A tyrosine on a β-strand stood out at this binding site, whose other residues all lay in helices and loops. It belonged to the S4 RNA-binding domain of the small ribosomal subunit protein uS4 from Methanocorpusculum labreanum, here the target of a 72-residue helical minibinder. Every structure and outcome described below was computed, and no affinity was measured.

Target sequence: RRLQTIVYRKGLARSPKQARQLITHGHIAINGQRVSVPSYMVSIAEEAGIMYYATSSLGDEANGERQRIMNQR

Starting binder sequence: GYSPAEVAAILAELREIARRLEESDMPMFRYNARLYERFVARVEREGERAISPERLARILEEARSLLAIQEQ

A model of the two together, with the target as the first chain:
């Protein structure tokens, strides 16, 4: 299934057109990795990892380098 | 890097963007507005050294883009 369709169905966008814009402008990530291709074919495993990129980025910044260090593996 | 005045201006713009995103009837835009407000409050509390100039500029650019998409 296309990333654009899933972004729309998950409620991250109001329309398929808005979903495409969010993706092409770099606002969508899969498991923390920015994906800017609306036609990207998403696996079932990847669907759970789709989020706004800002959520992933700002979350890391808000928790600071301390949490990043604590989560190092 | 940015002067204190430049940082303050960027934070003020981010706060205005968050205010406008909060007006959306889409919960996800309002959620991102709260993330931006929390970020601004943290930088104001901890000072400009809490974030690199490169990350601050990137966050502002992302916020501007998100607002433009919401307002379409």
């Amino acid at each position: 299934r296309r990333l654009q369709t899933i972004v729309y169905r998950k409620g991250l966008a109001r329309s398929p057109k808005q979903a495409r814009q969010l993706i092409t402008h770099g606002h969508i990530a899969i498991n923390g990795q920015r994906v800017s291709v609306p036609s990207y074919m998403v696996s079932i495993a990847e669907e759970a990892g789709i989020m706004y990129y800002a959520t992933s980025s700002l979350g890391d910044e808000a928790n600071g380098e301390r949490q990043r260090i604590m989560n190092q593996r | 890097g940015y002067s204190p005045a430049e940082v303050a201006a960027i934070l003020a713009e981010l706060r205005e963007i968050a205010r406008r995103l909060e007006e959306s009837d889409m919960p996800m835009f309002r959620y991102n507005a709260r993330l931006y407000e929390r970020f601004v409050a943290r930088v104001e509390r901890e000072g400009e050294r809490a974030i690199s100039p490169e990350r601050l500029a990137r966050i502002l650019e992302e916020a501007r883009s998100l607002l433009a998409i919401q307002e379409q």

In the starting model, the binder's loop residues Asp25 and Met26 met the target loop running from Gly11 to Arg14. The binder's second helix lay across the strand tyrosine, Tyr52, and reached the target's Leu58, while its third helix ran past the target's His27 to the helix bearing Gln18, Gln21, Leu22 and His25. Each variant was made from the baseline, meaning the best design so far, and compared with it. All substitutions were in the binder.

Following Asp25 to Trp, Phe29 to Tyr and Arg42 to Asn, predicted binding was reduced. The loop residue Asp25 had formed a salt bridge with the target's Arg14. On the second helix, Phe29 had rested against the target's Gln18, and Arg42 had only grazed its Glu61. The variant could not be placed on the target with confidence, so there were no new contacts to read, and no single substitution could be blamed. The baseline was retained.

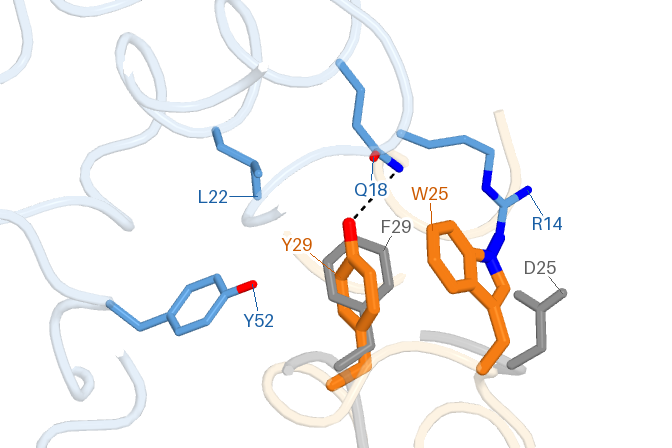
Phe29 to Tyr and Asp25 to Trp beside the target's Arg14, Gln18, Leu22 and Tyr52, with old side chains in gray, new ones in orange and target residues in blue. Throughout, dashed lines are the polar contacts of just the one model drawn; the text follows the consensus of the predictions, so the two can differ.

The combination of Phe29 to Trp, Arg42 to Leu and Ile69 to Gln seemed to hurt predicted binding, and it was dropped. Again no reliable pose emerged. Besides altering the same second-helix positions, this variant replaced the binder's Ile69, which had nestled from the third helix among the target's Gln18, Gln21, Leu22 and His25. A polar amide might have filled that spot poorly, although the larger ring at 29 or the lost charge at 42 could also have mattered.

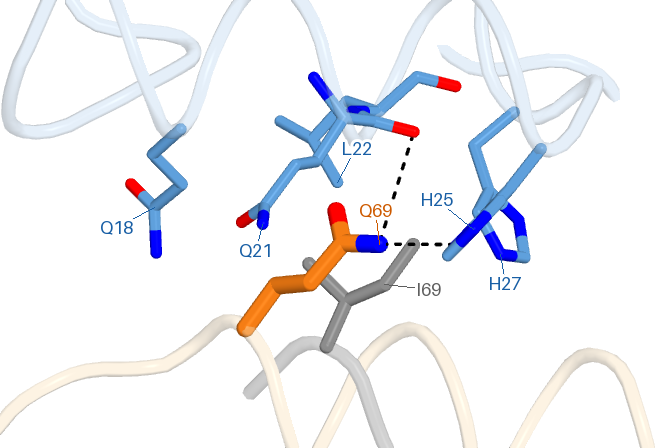
Ile69 to Gln with the target's Gln18, Gln21, Leu22, His25 and His27.

With Asp25 changed to Pro, the binder was expected to hold the target about as strongly as before. The salt bridge to the target's Arg14 gave way to simple packing against the same residue. Arginine offers a stretch of hydrocarbon as well as a charge, and either kind of contact apparently served this loop. The baseline kept Asp25.

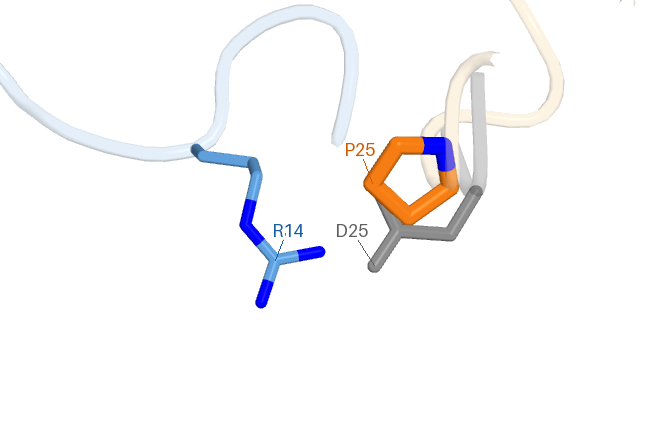
Asp25 to Pro beside the target's Arg14, with the old binder laid onto the new pose.

What Gln72 to Asp produced was essentially unaltered predicted binding. This residue, at the binder's C-terminus, exchanged a hydrogen bond to the target's Gln21 for a salt bridge to its Lys17. Polar contacts at a chain end often have to compete with water, which may explain the even trade. The substitution was not adopted.

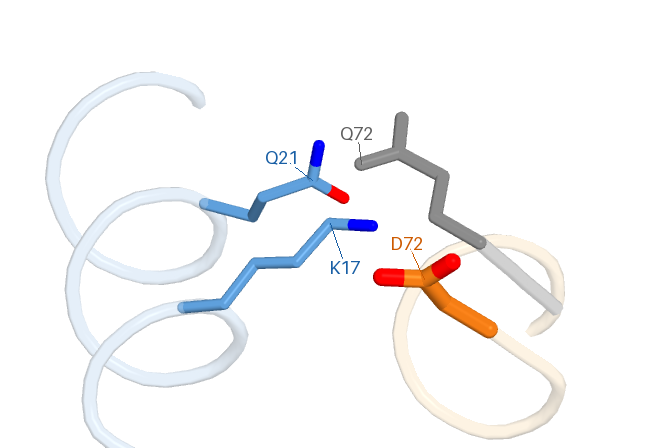
Gln72 to Asp with the target's Lys17 and Gln21.

Benchmarked against the baseline, the Tyr31 to Phe variant ranked about equally for predicted binding. Tyr31, on the second helix, had only brushed the target's Thr55, whereas the phenylalanine lay against its Glu65, Arg66 and Ile69. The hydroxyl therefore appeared dispensable, but the added packing brought no clear benefit, and Tyr31 stayed.

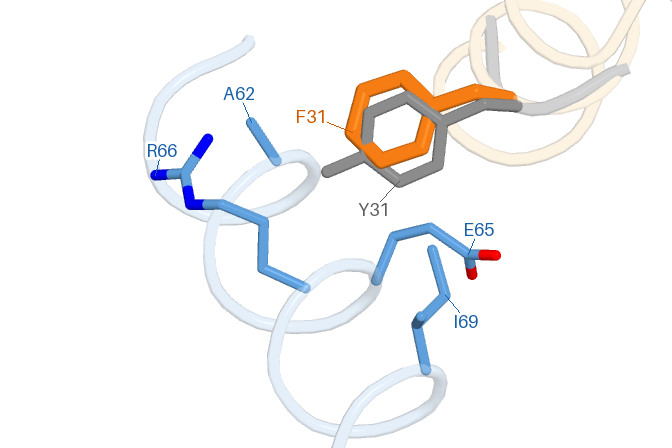
Tyr31 to Phe with the target's Ala62, Glu65, Arg66 and Ile69, the old binder laid onto the new pose.

After Met28 to Lys, Asn32 to Gln and Ala41 to Ser, all on the second helix, modelled binding was weaker. Met28 had lain against the target's Leu12 and Tyr52, Asn32 had also touched Tyr52, and Ala41 had made no lasting contact. The variant's placement was too uncertain to interpret. Putting a positive charge where methionine had covered nonpolar surface was a plausible liability, but this variant could not separate the substitutions, and none was kept.

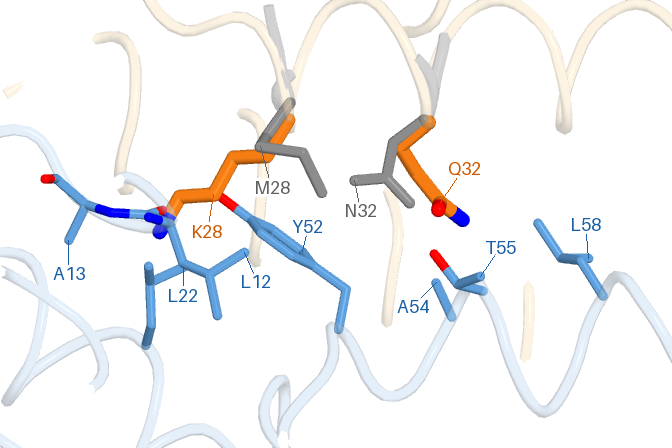
Met28 to Lys and Asn32 to Gln with the target's Leu12, Ala13, Leu22, Tyr52, Ala54, Thr55 and Leu58, the variant laid onto the earlier design's pose.

The Arg58 to Gln substitution seemed to do next to nothing for predicted binding. From the third helix, Arg58 had just reached the target's Ser57. The glutamine found no consistent partner, and the binder shifted on the target. So marginal a contact had probably contributed little, and the baseline stood.

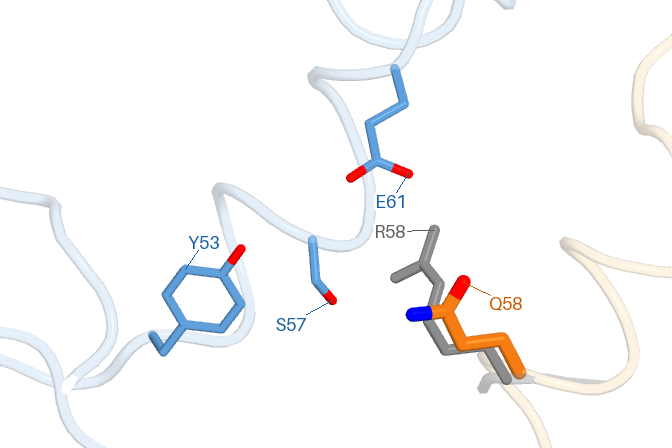
Arg58 to Gln with the target's Tyr53, Ser57 and Glu61.

When edited by Met26 to Arg, Tyr31 to Trp and Ser65 to Phe, the binder was predicted to bind less strongly. Met26 had covered the target's Gly11, Ala13 and Arg14, Tyr31 had skimmed its Thr55, and Ser65, on the third helix, had hydrogen-bonded to its His27. No trustworthy complex was obtained. An arginine next to the target's Arg14 might have been repelled, and either new ring might have crowded the interface, but the causes could not be separated. The variant was set aside.

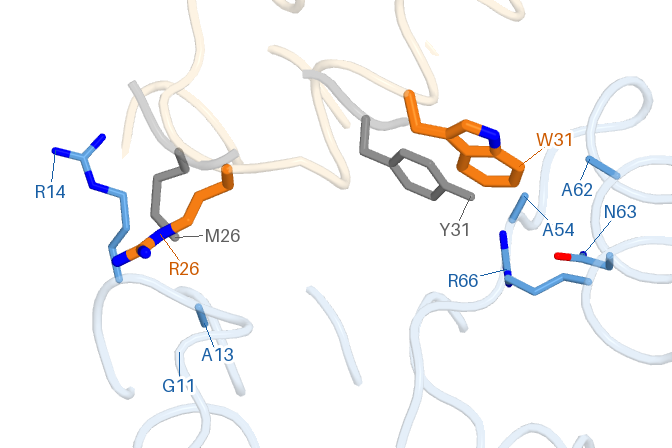
Met26 to Arg and Tyr31 to Trp with the target's Gly11, Ala13, Arg14, Ala54, Ala62, Asn63 and Arg66.

What came of Ile51 to Arg was much the same computed binding. The isoleucine, in a binder loop, had had no regular contact with the target, and the arginine reached a salt bridge with the target's Glu61. Meanwhile the binder's Phe29 lost its contact with the target's Gln18. Gain and loss may have cancelled, or both may have been minor. Ile51 remained.

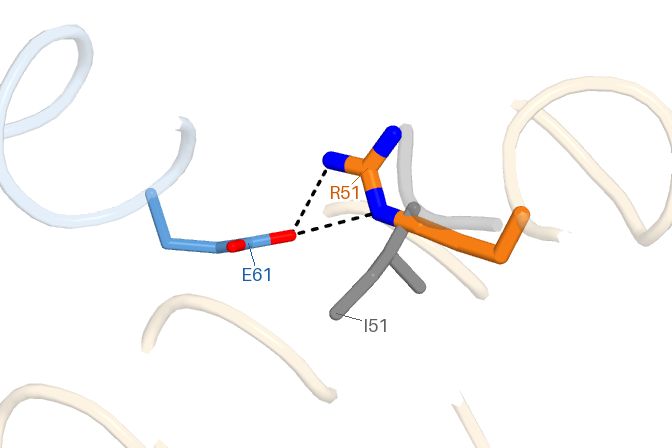
Ile51 to Arg with the target's Glu61.

Set against the baseline, the variant with Glu23 to Arg, Met28 to Glu and Asn32 to Gln ranked higher for predicted binding, and it became the new baseline. Position 23, on the first helix, had no persistent target contact before or after. Glu28 still lay on the target's Leu12 and Tyr52, as the methionine had, since glutamate has methylene groups to pack with. Gln32 kept the Tyr52 contact and, being longer than asparagine, added a hydrogen bond to the target's Thr55.

That bond was an appealing explanation, but no substitution here had been isolated. Gln32 had also been present in the weaker variant containing Lys28, so it did not guarantee a gain.

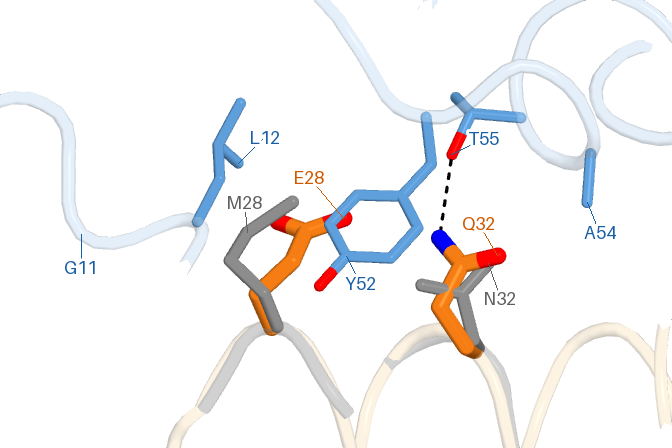
Met28 to Glu and Asn32 to Gln with the target's Gly11, Leu12, Tyr52, Ala54 and Thr55, the old binder laid onto the new pose.

Following Tyr31 to Leu, predicted binding was enhanced, and the leucine was carried forward. In the updated baseline, Tyr31 had packed against the target's Thr55, Arg66 and Ile69, and leucine kept only Arg66 and Ile69. Its neighbours gained, however: the binder's Glu28 reached the target's Gly11, Phe29 reached Tyr52, and Gln32 reached Ala54, although the binder's Leu66 lost touch with Tyr52. A smaller hydrophobic side chain may have let the second helix settle more snugly. That would fit the lack of gain from phenylalanine, which had preserved the ring, though in an earlier background.

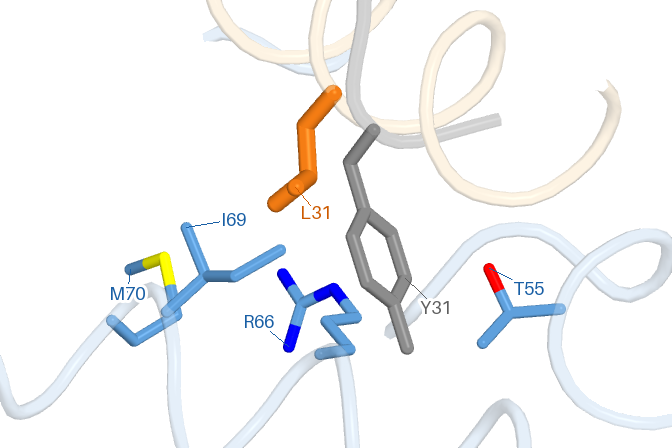
Tyr31 to Leu with the target's Thr55, Arg66, Ile69 and Met70.

The Gln70 to Ala substitution seemed to help predicted binding, and it joined the baseline. Both residues, near the end of the third helix, made only glancing contact with the target's Arg14 and Gln18, so the contacts did not explain the gain. Alanine favors helices and might have steadied the turn holding the binder's Ile69, but that remained a guess.

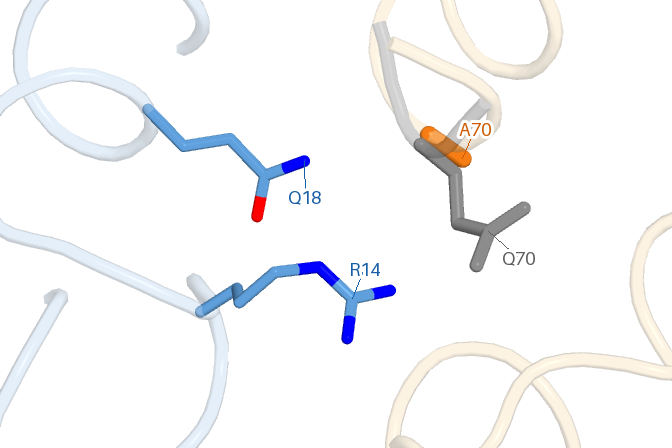
Gln70 to Ala with the target's Arg14 and Gln18.

With Gln32 replaced by Tyr, the binder was expected to bind far less strongly. Gln32 had packed against the target's Tyr52 and Ala54 and hydrogen-bonded to its Thr55. The tyrosine kept Tyr52 and bonded to the backbone of the target's Tyr53, but gave up Ala54 and Thr55. The binder's Met26 slid from the target's Gly11 to Leu12, while Glu28 lost both Gly11 and a salt bridge that it had by then formed with the target's Arg66. The rigid ring was probably too bulky for a place that had accommodated asparagine and glutamine. Gln32 was retained.

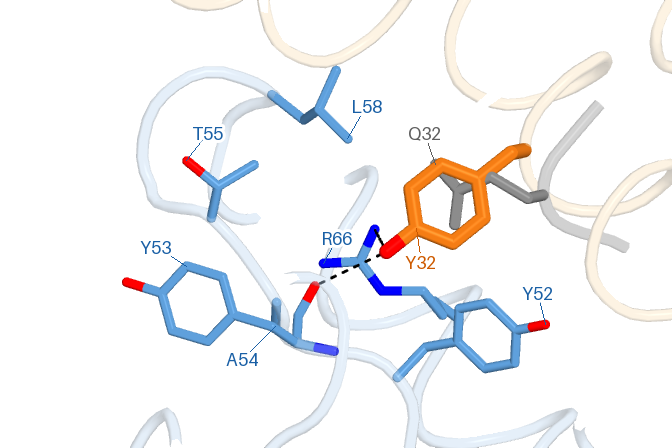
Gln32 to Tyr with the target's Tyr52, Tyr53, Ala54, Thr55, Leu58 and Arg66.

What Ser65 to Asn produced was much weaker predicted binding. Serine had hydrogen-bonded to the target's His27. Asparagine kept that bond and also bonded to and packed against the target's His25. Elsewhere, the binder's Leu66 regained the target's Tyr52, and its Arg38 stopped packing on the target's Glu65. These contacts hardly accounted for so large a drop. Asparagine may have been too big here, or less comfortable in a helix, and extra hydrogen bonds were no assurance of improvement. Ser65 stayed.

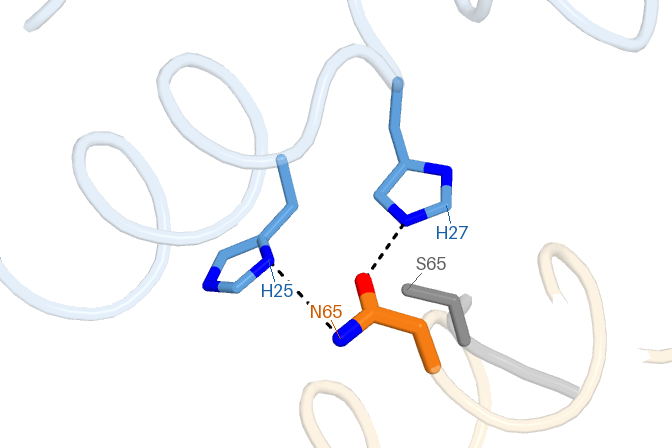
Ser65 to Asn with the target's His25 and His27.

Compared with the baseline, the Glu28 to Lys variant ranked far lower for predicted binding, and it was discarded. Glu28 had lain on the target's Gly11, Leu12 and Tyr52 while pairing with its Arg66. The lysine kept only Tyr52 and formed a salt bridge with the target's Glu61 as the pose moved. The binder's Leu31 came away from the target's Arg66 and Ile69, and Gln32 from its Ala54. Since neutral methionine had been tolerated, a negative charge was not essential, but a positive one near the target's Arg66 probably favored a poorer placement. This was consistent with the earlier Lys28 variant.

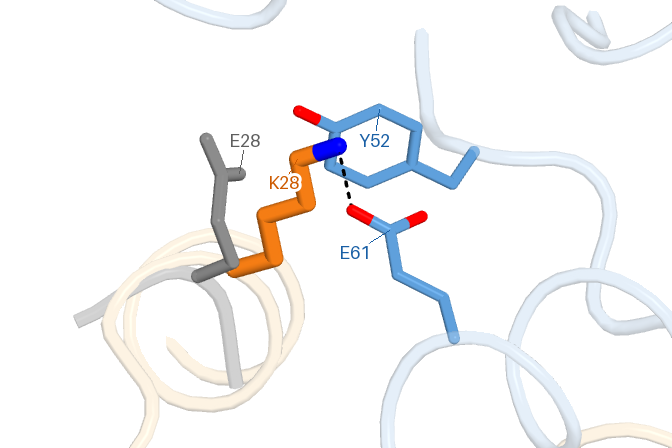
Glu28 to Lys with the target's Tyr52 and Glu61, the old binder laid onto the new pose.

After Phe39 to Leu, modelled binding was sharply reduced. Phe39, on the second helix, had pressed against the target's Leu58, which the shorter leucine scarcely reached. New packing of the binder's Gln32 on the target's Thr55, and of its Leu66 on the target's Tyr52, did not compensate. Hydrophobicity alone appeared insufficient without the reach of the ring, and the baseline was unchanged.

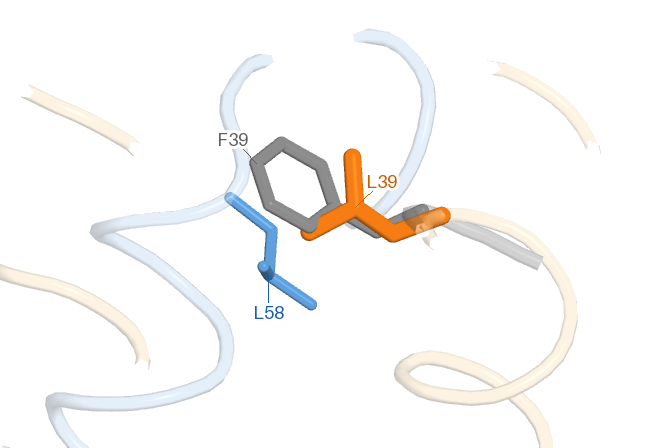
Phe39 to Leu with the target's Leu58.

The Phe39 to Tyr substitution seemed to hurt predicted binding badly, and it was not kept. The ring still met the target's Leu58, but contacts moved elsewhere. The binder's Met26 and Glu28 lost the target's Gly11, and Gln32 lost Tyr52, while Met26 gained the target's Leu12, Arg55 packed on its Ser57, and Glu62 on its Thr55. The hydroxyl may have lacked room or a partner, nudging the binder out of place. Taken with leucine, this suggested a need for a side chain both large and wholly nonpolar.

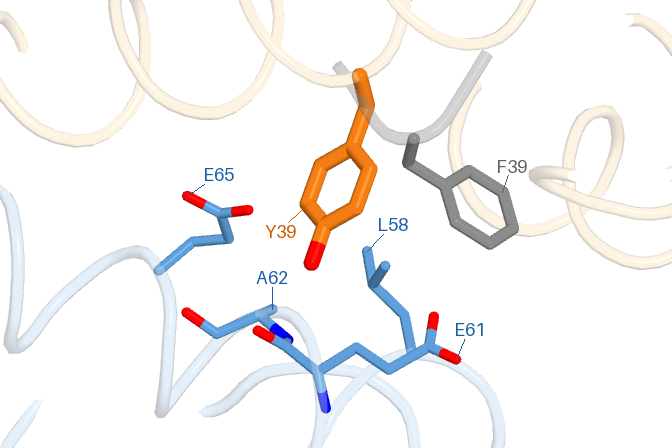
Phe39 to Tyr with the target's Leu58, Glu61, Ala62 and Glu65.

The best design overall therefore carried Glu23 to Arg, Met28 to Glu, Tyr31 to Leu, Asn32 to Gln and Gln70 to Ala. It ranked far above the starting binder for predicted binding, and its interface was modelled with confidence.

Final binder sequence: GYSPAEVAAILAELREIARRLERSDMPEFRLQARLYERFVARVEREGERAISPERLARILEEARSLLAIAEQ

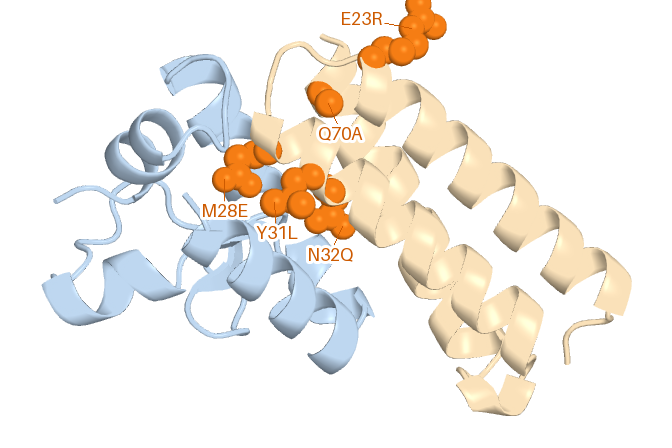
The whole final complex, with the target in pale blue, the binder in pale orange and the side chains that differ from the start as orange spheres.

For this target, the predictions favored a second helix fitted closely over the target's Tyr52 and Leu58. They favored glutamate at binder position 28, packing on the target's Leu12 and Tyr52 and pairing with its Arg66, and a compact hydrophobic leucine at 31 against the target's Arg66 and Ile69. Position 32 suited a flexible glutamine able to reach the target's Thr55, and 39 suited phenylalanine against its Leu58. On the third helix, the preference was for a small serine at 65, bonded to the target's His27, and alanine at 70.

The binder's Met26, Phe29 and Ile69 supplied further packing, and its Arg38, Arg42 and Glu62 paired with the target's Glu65, Glu61 and Arg34, respectively, though none of these was tested alone. Binder positions 25, 51, 58 and 72 tolerated the single substitutions tried, and new salt bridges at 51 and 72 brought no clear gain. The predictions argued most strongly against lysine at 28, tyrosine at 32, asparagine at 65, and either leucine or tyrosine in place of Phe39.